The starting design is a 67-residue minibinder that lays two helices across a largely helical face of a DUF309 domain-containing protein from Metallosphaera.

Target sequence: MTRFLLFYPLDKQVTLQSSVGFKIVEVRECLYKEVDVIGDLEEAKKSLGDPLFVIEVGKTKESLWDLLNQCRFWEAHELLEEVWRRSQGYEKKYLQALILLMASMIKFRKSWRVSDEILERALSLISELPEDLLPLLYVRLGLNT

Starting binder: MSEKEKKLKKAERDHIRALKKAIADVKRRKVEKGNAGKPYTREIVFTIIRALAEDLKKYDEEIDKIS

Predicted starting complex, target first:
Amino acid sequence: MTRFLLFYPLDKQVTLQSSVGFKIVEVRECLYKEVDVIGDLEEAKKSLGDPLFVIEVGKTKESLWDLLNQCRFWEAHELLEEVWRRSQGYEKKYLQALILLMASMIKFRKSWRVSDEILERALSLISELPEDLLPLLYVRLGLNT
Amino acid sequence: MSEKEKKLKKAERDHIRALKKAIADVKRRKVEKGNAGKPYTREIVFTIIRALAEDLKKYDEEIDKIS
Repeated sequence: MTRFLLFYPLDKQVTLQSSVGFKIVEVRECLYKEVDVIGDLEEAKKSLGDPLFVIEVGKTKESLWDLLNQCRFWEAHELLEEVWRRSQGYEKKYLQALILLMASMIKFRKSWRVSDEILERALSLISELPEDLLPLLYVRLGLNT
Repeated sequence: MSEKEKKLKKAERDHIRALKKAIADVKRRKVEKGNAGKPYTREIVFTIIRALAEDLKKYDEEIDKIS
């Protein structure tokens, strides 16, 4: 079975449901309402309506760059946390700042005040980084999907 | 140090500078528009994230050239 992410406007009403042909795994909200499904894409479109766009998960390896460019901030947040847990020192601070950037984007619709506070923390952490820091971008962030 | 290693180190070093520049630009534009005490707009936050994404893409491209 194939996994798809269907993207809708945030005001789209979606309930968790199972149908013949597809299953909703999760509904996430950030810039879009993201409906994560496994099964038949056309059956999902019939049931949920036409999405703004669709992404097929697992068709290619996905880097942090891909996730950011596709506005998949919840998934970027999860990827960064995996790397952050194994990191130390200034690299851990760098990763914390990126995690907070993702969290601020995730929180915008629920609480702009919390989102803004989180963003300020992220920017402050970045301002504290040495400019000669060699972050783990090459091995740990970009190629481990 | 090989030329490959020099390019990788340069790209990594420029990344933090690029992020700090994007943040400074966001803060400057916020003040210039009279929004200093207001929350960041989603567009402004997205500018920082796009700068991050573009820098990561540039880094990946440098690695492809080396391979």

Every structure and binding change here is a model's prediction, not a measurement. The binder's first helix runs past target Y94, I126 and E131, and its connecting loop rests near target W112 and D116. Its second helix covers a hydrophobic stretch that includes target L64, L68, L98 and M105.

Problem: What does H15A, in the first helix, do?

Solution: It is expected to hurt. Histidine lies against target Y94 and hydrogen bonds to it. Alanine has neither the ring nor its polar atoms, which may be why the model cannot place this candidate reliably.

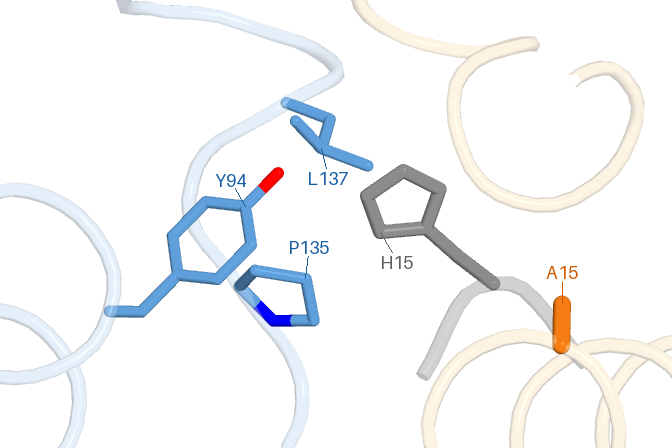
H15A laid onto the earlier pose near target Y94, P135 and L137, with the old side chain gray, the new orange and target residues blue. Throughout, dashed lines are the polar contacts of just the one model drawn; the description keeps to bonds found in a majority of the models.

Problem: How does L56W, in the second helix, fare together with S67L at the tail?

Solution: Predicted affinity is higher, and this candidate becomes the incumbent. Binder L56 meets only target L64, whereas tryptophan also reaches Y94, V139, R140 and L143. Position 67 goes from no lasting contact to grazing the target. The broad ring probably matters more, though neither substitution is tested alone.

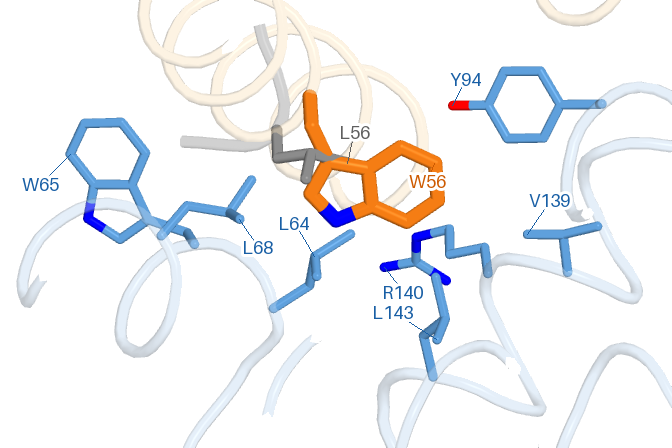
L56W among target L64, Y94, V139, R140 and L143.

Problem: What about I16M in the first helix with D64I in the second?

Solution: The pair scores far below the incumbent. Binder I16 nestles among target Y94, L129, E131 and L136, while binder D64 forms a salt bridge with target R140. A branched shape and a charge disappear together, and the resulting placement is uncertain, so either could be responsible.

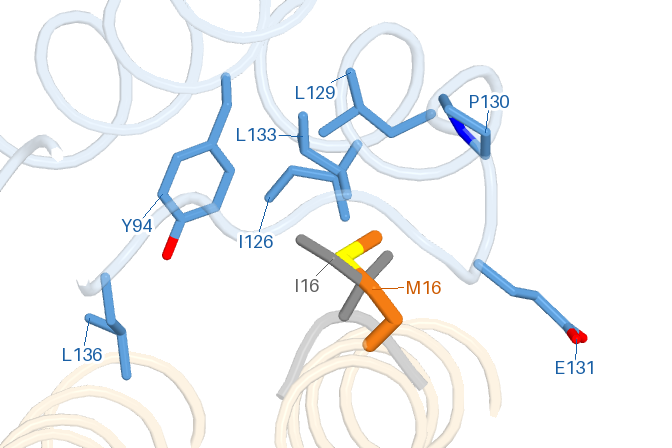
I16M with target Y94, L129, E131 and L136.

Problem: Suppose the second helix takes D60W. What follows?

Solution: Predicted affinity is lower. Aspartate makes a salt bridge and a backbone hydrogen bond with target R140, plus a hydrogen bond to N144. Tryptophan merely leans on R140, apparently a poor exchange for those polar links.

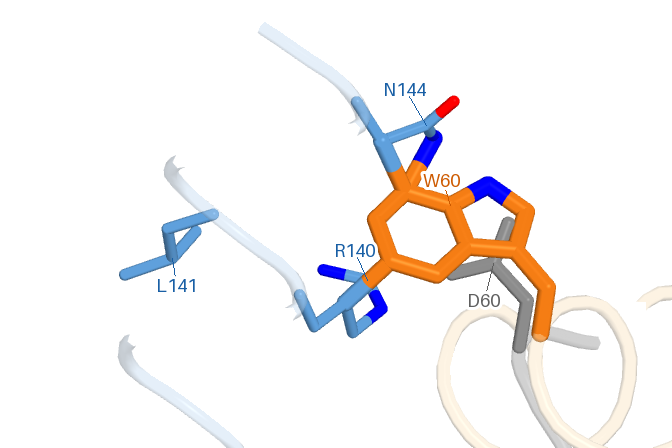
D60W beside target R140, L141 and N144.

Problem: How does D60H compare with the incumbent?

Solution: By the model, it is far less likely to bind, and no dependable arrangement emerges. Histidine can hydrogen bond, but it lacks the negative charge that target R140 seems to favor.

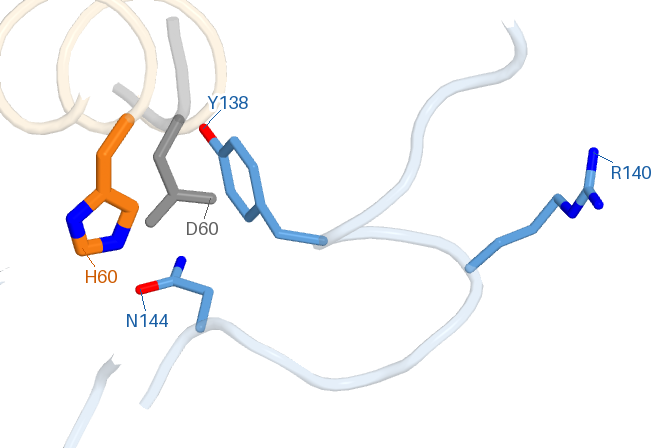
D60H near target Y138, R140 and N144.

Problem: What happens with K20F in the first helix?

Solution: It is predicted to diminish binding sharply. Lysine stretches along target I126 and S127, hydrogen bonds to the L129 backbone and pairs with E131. Phenylalanine has no charged tip for those polar links, plausibly explaining why the model cannot settle this candidate.

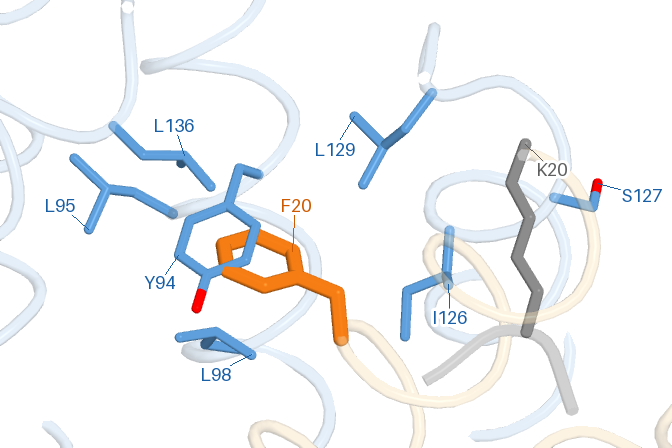
K20F laid onto the earlier pose near target I126, S127 and L129.

Problem: Where does Y40M, in the connecting loop, rank?

Solution: It scores below the incumbent. Tyrosine rests on target L119, E120 and L123, with a backbone hydrogen bond to D116. Methionine only brushes target F108 and L119, suggesting that a flat ring seats this loop better than a flexible chain.

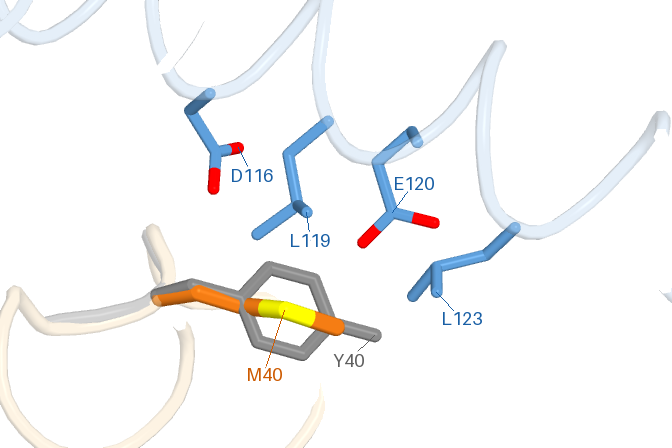
Y40M with target D116, L119, E120 and L123.

Problem: What comes of L8I, early in the first helix?

Solution: It is expected to help, and is carried forward. Leucine skims target L134 and L137, while isoleucine sits against L137. Binder E12 trades a hydrogen bond to the backbone of target L134 for one to L137, and binder R13 gains a salt bridge with target D132. Moving the side chain's branch may subtly reseat the helix.

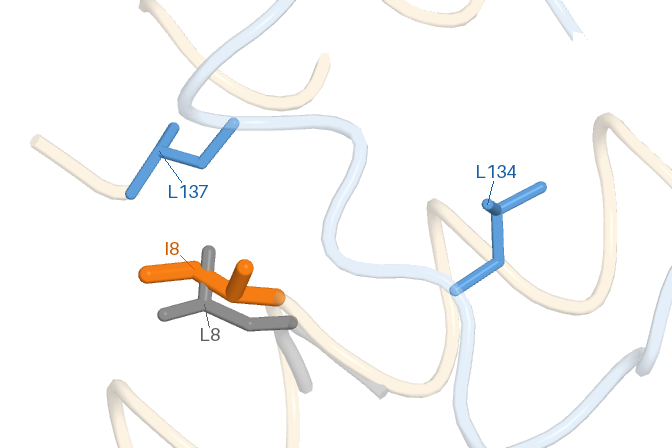
L8I beside target L134 and L137.

Problem: How do R42A in the second helix and L67Y at the tail perform together?

Solution: Predicted affinity is much lower. Alanine keeps arginine's contact with target F108, tyrosine loses leucine's faint touch on target R140, and binder R13 loses its salt bridge. These modest changes do not explain so large a drop or single out either substitution.

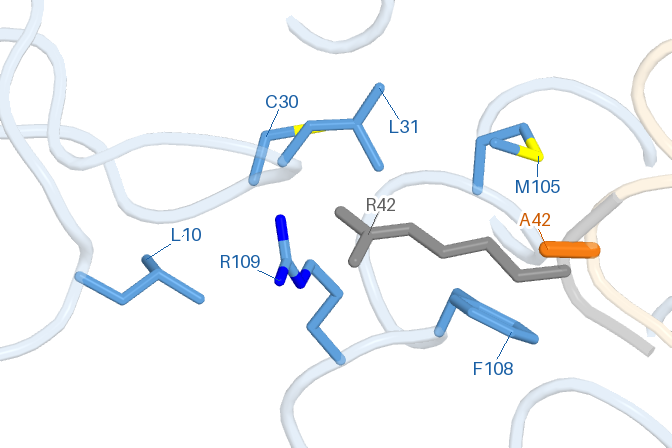
R42A near target M105, F108 and R109.

Problem: What does D60Y do in the second helix?

Solution: It is expected to hurt badly, and the candidate's position becomes uncertain. Like tryptophan and histidine, tyrosine cannot replace aspartate's salt bridge to target R140, a likely shared cause.

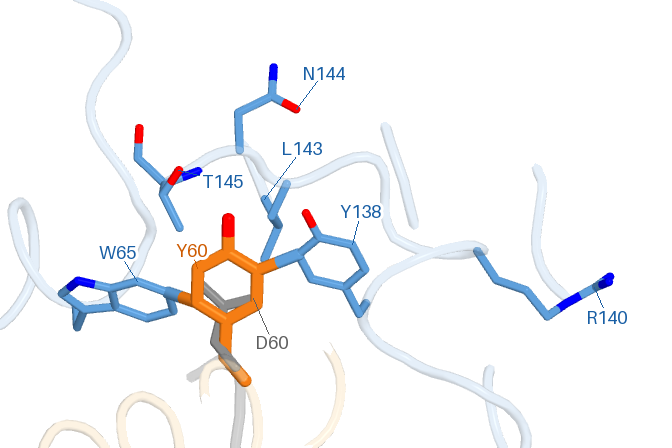
D60Y with target R140, L143 and N144.

Problem: What if the second helix takes V45R?

Solution: This is predicted to boost binding, giving a new incumbent. Valine touches only target L119. Arginine keeps that contact, extends along target M105 and F108, hydrogen bonds to S115 and forms a salt bridge with D116. Its hydrocarbon stem and charged tip appear to suit a greasy patch with an acidic rim.

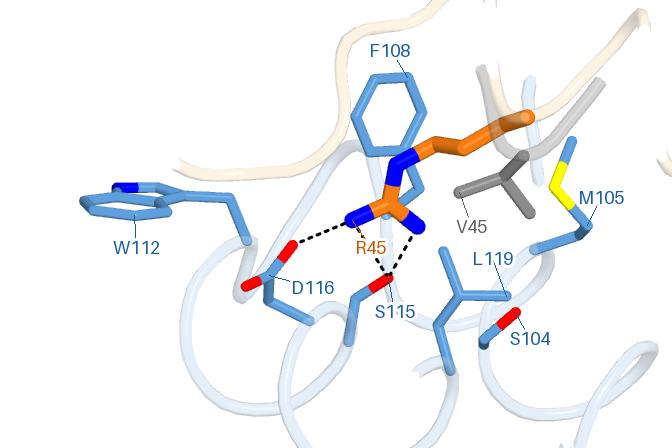
V45R among target M105, F108, S115, D116 and L119.

Problem: And F46L, next door?

Solution: Predicted affinity is about the same, so the incumbent stays. Leucine retains the ring's contacts with target F73 and M105 but gives up L31 and C71, which suggests those last two are dispensable.

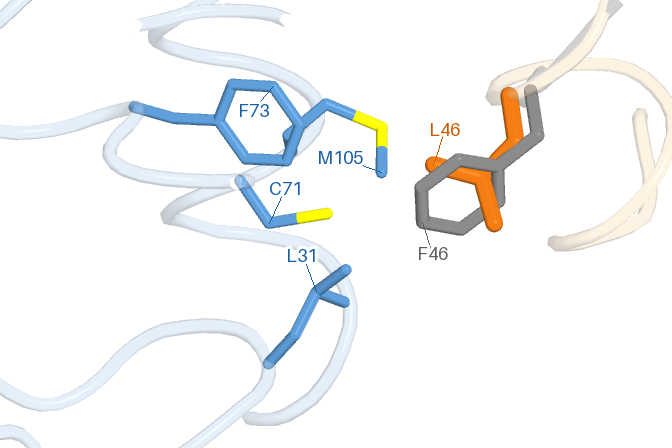
F46L with target L31, C71, F73 and M105.

Problem: How does E12K, in the first helix, turn out?

Solution: The model rates it much less likely to bind. Glutamate hydrogen bonds to the backbone of target L136 and L137, whereas lysine just lies against L134 and L137. Its amine cannot accept those bonds, which may also explain why binder R13, H15 and I16 shed contacts.

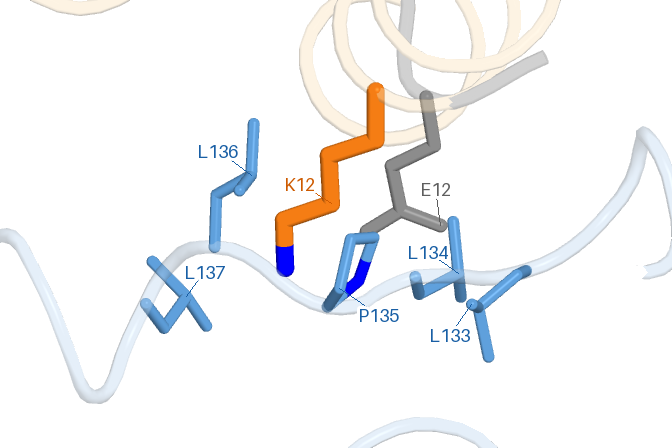
E12K beside target L134, P135, L136 and L137.

Problem: What is the effect of P39N in the connecting loop?

Solution: It scores roughly level with the incumbent and is not kept. Proline rests on target W112, while asparagine contacts D116 and makes a backbone hydrogen bond there. Neighboring binder residues pick up target W112, so the exchanges seem to cancel.

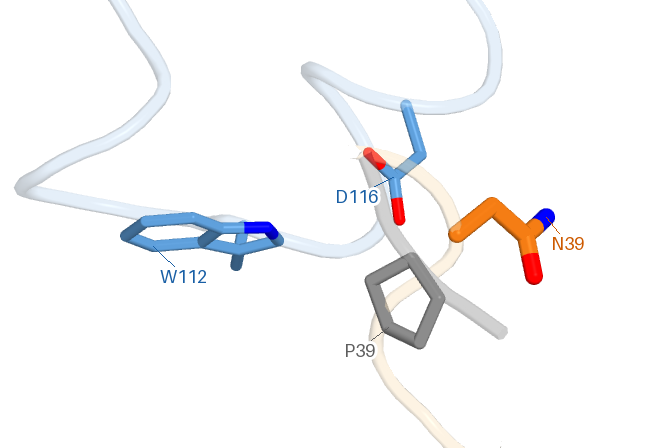
P39N near target W112 and D116.

Problem: With L8I and V45R now present, how does D60W fare?

Solution: It is again predicted to diminish binding. Tryptophan touches target R140 and T145 but forfeits aspartate's polar links to R140 and N144. The contacts leave unclear why it costs less than the smaller histidine or tyrosine.

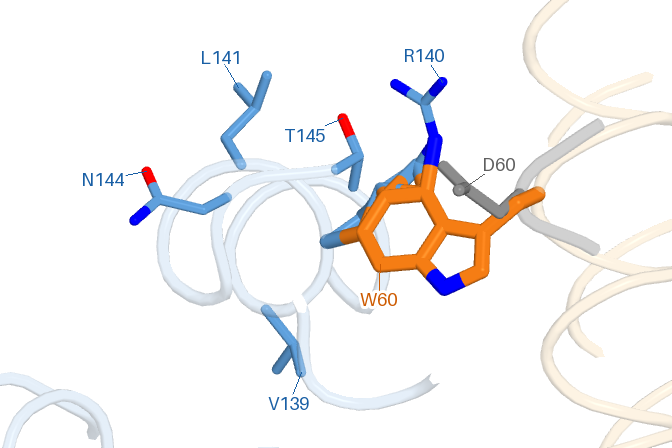
D60W with target R140, N144 and T145.

Problem: What results from L52D, midway along the second helix?

Solution: Predicted affinity is far lower. Leucine fits against target L68 and L98, and with aspartate the model finds no trustworthy fit. Burying a charge among these leucines probably carries a heavy cost.

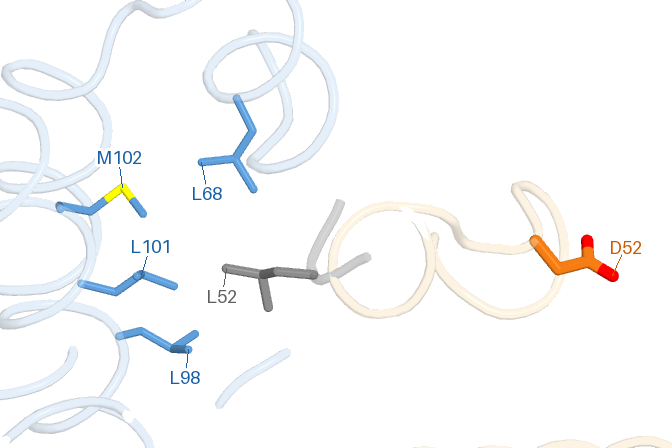
L52D laid onto the earlier pose near target L68, L98, L101 and M102.

The best design overall carries L8I, V45R, L56W and S67L, and its predicted binding ranks far above that of the start.

Final binder: MSEKEKKIKKAERDHIRALKKAIADVKRRKVEKGNAGKPYTREIRFTIIRALAEDWKKYDEEIDKIL

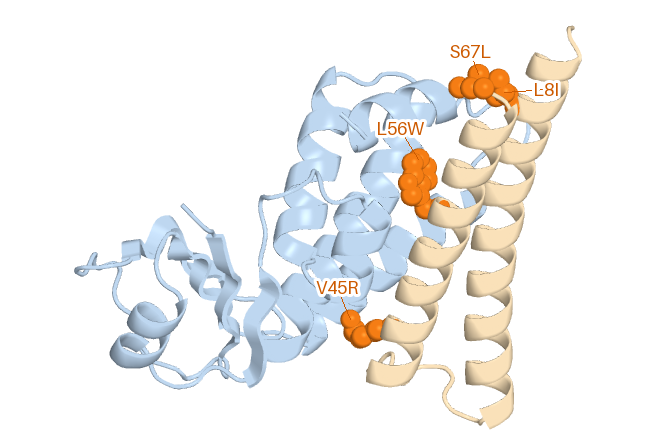
The final complex, with the target pale blue, the binder pale orange and side chains that differ from the start as orange spheres.

Against this target, the predictions favor a hydrophobic center bordered by well-matched polar groups. On the binder's second helix, that means leucine at 52, probably a broad aromatic at 56, and either phenylalanine or leucine at 46. Flanking them, arginine at 45 reaches target D116 and aspartate at 60 pairs with target R140.

On the binder's first helix, they favor isoleucine at 8, glutamate at 12 for the target's backbone, histidine at 15 for target Y94, and lysine at 20 for target E131. The binder's loop does better with tyrosine than methionine at 40, and accepts proline or asparagine at 39. Binder I16, R42 and D64 seem worth keeping, though the evidence comes only from paired substitutions. The predictions argue against putting a charge at 52, reversing the charge at 12, or trading the salt bridges at 20 and 60 for aromatic bulk.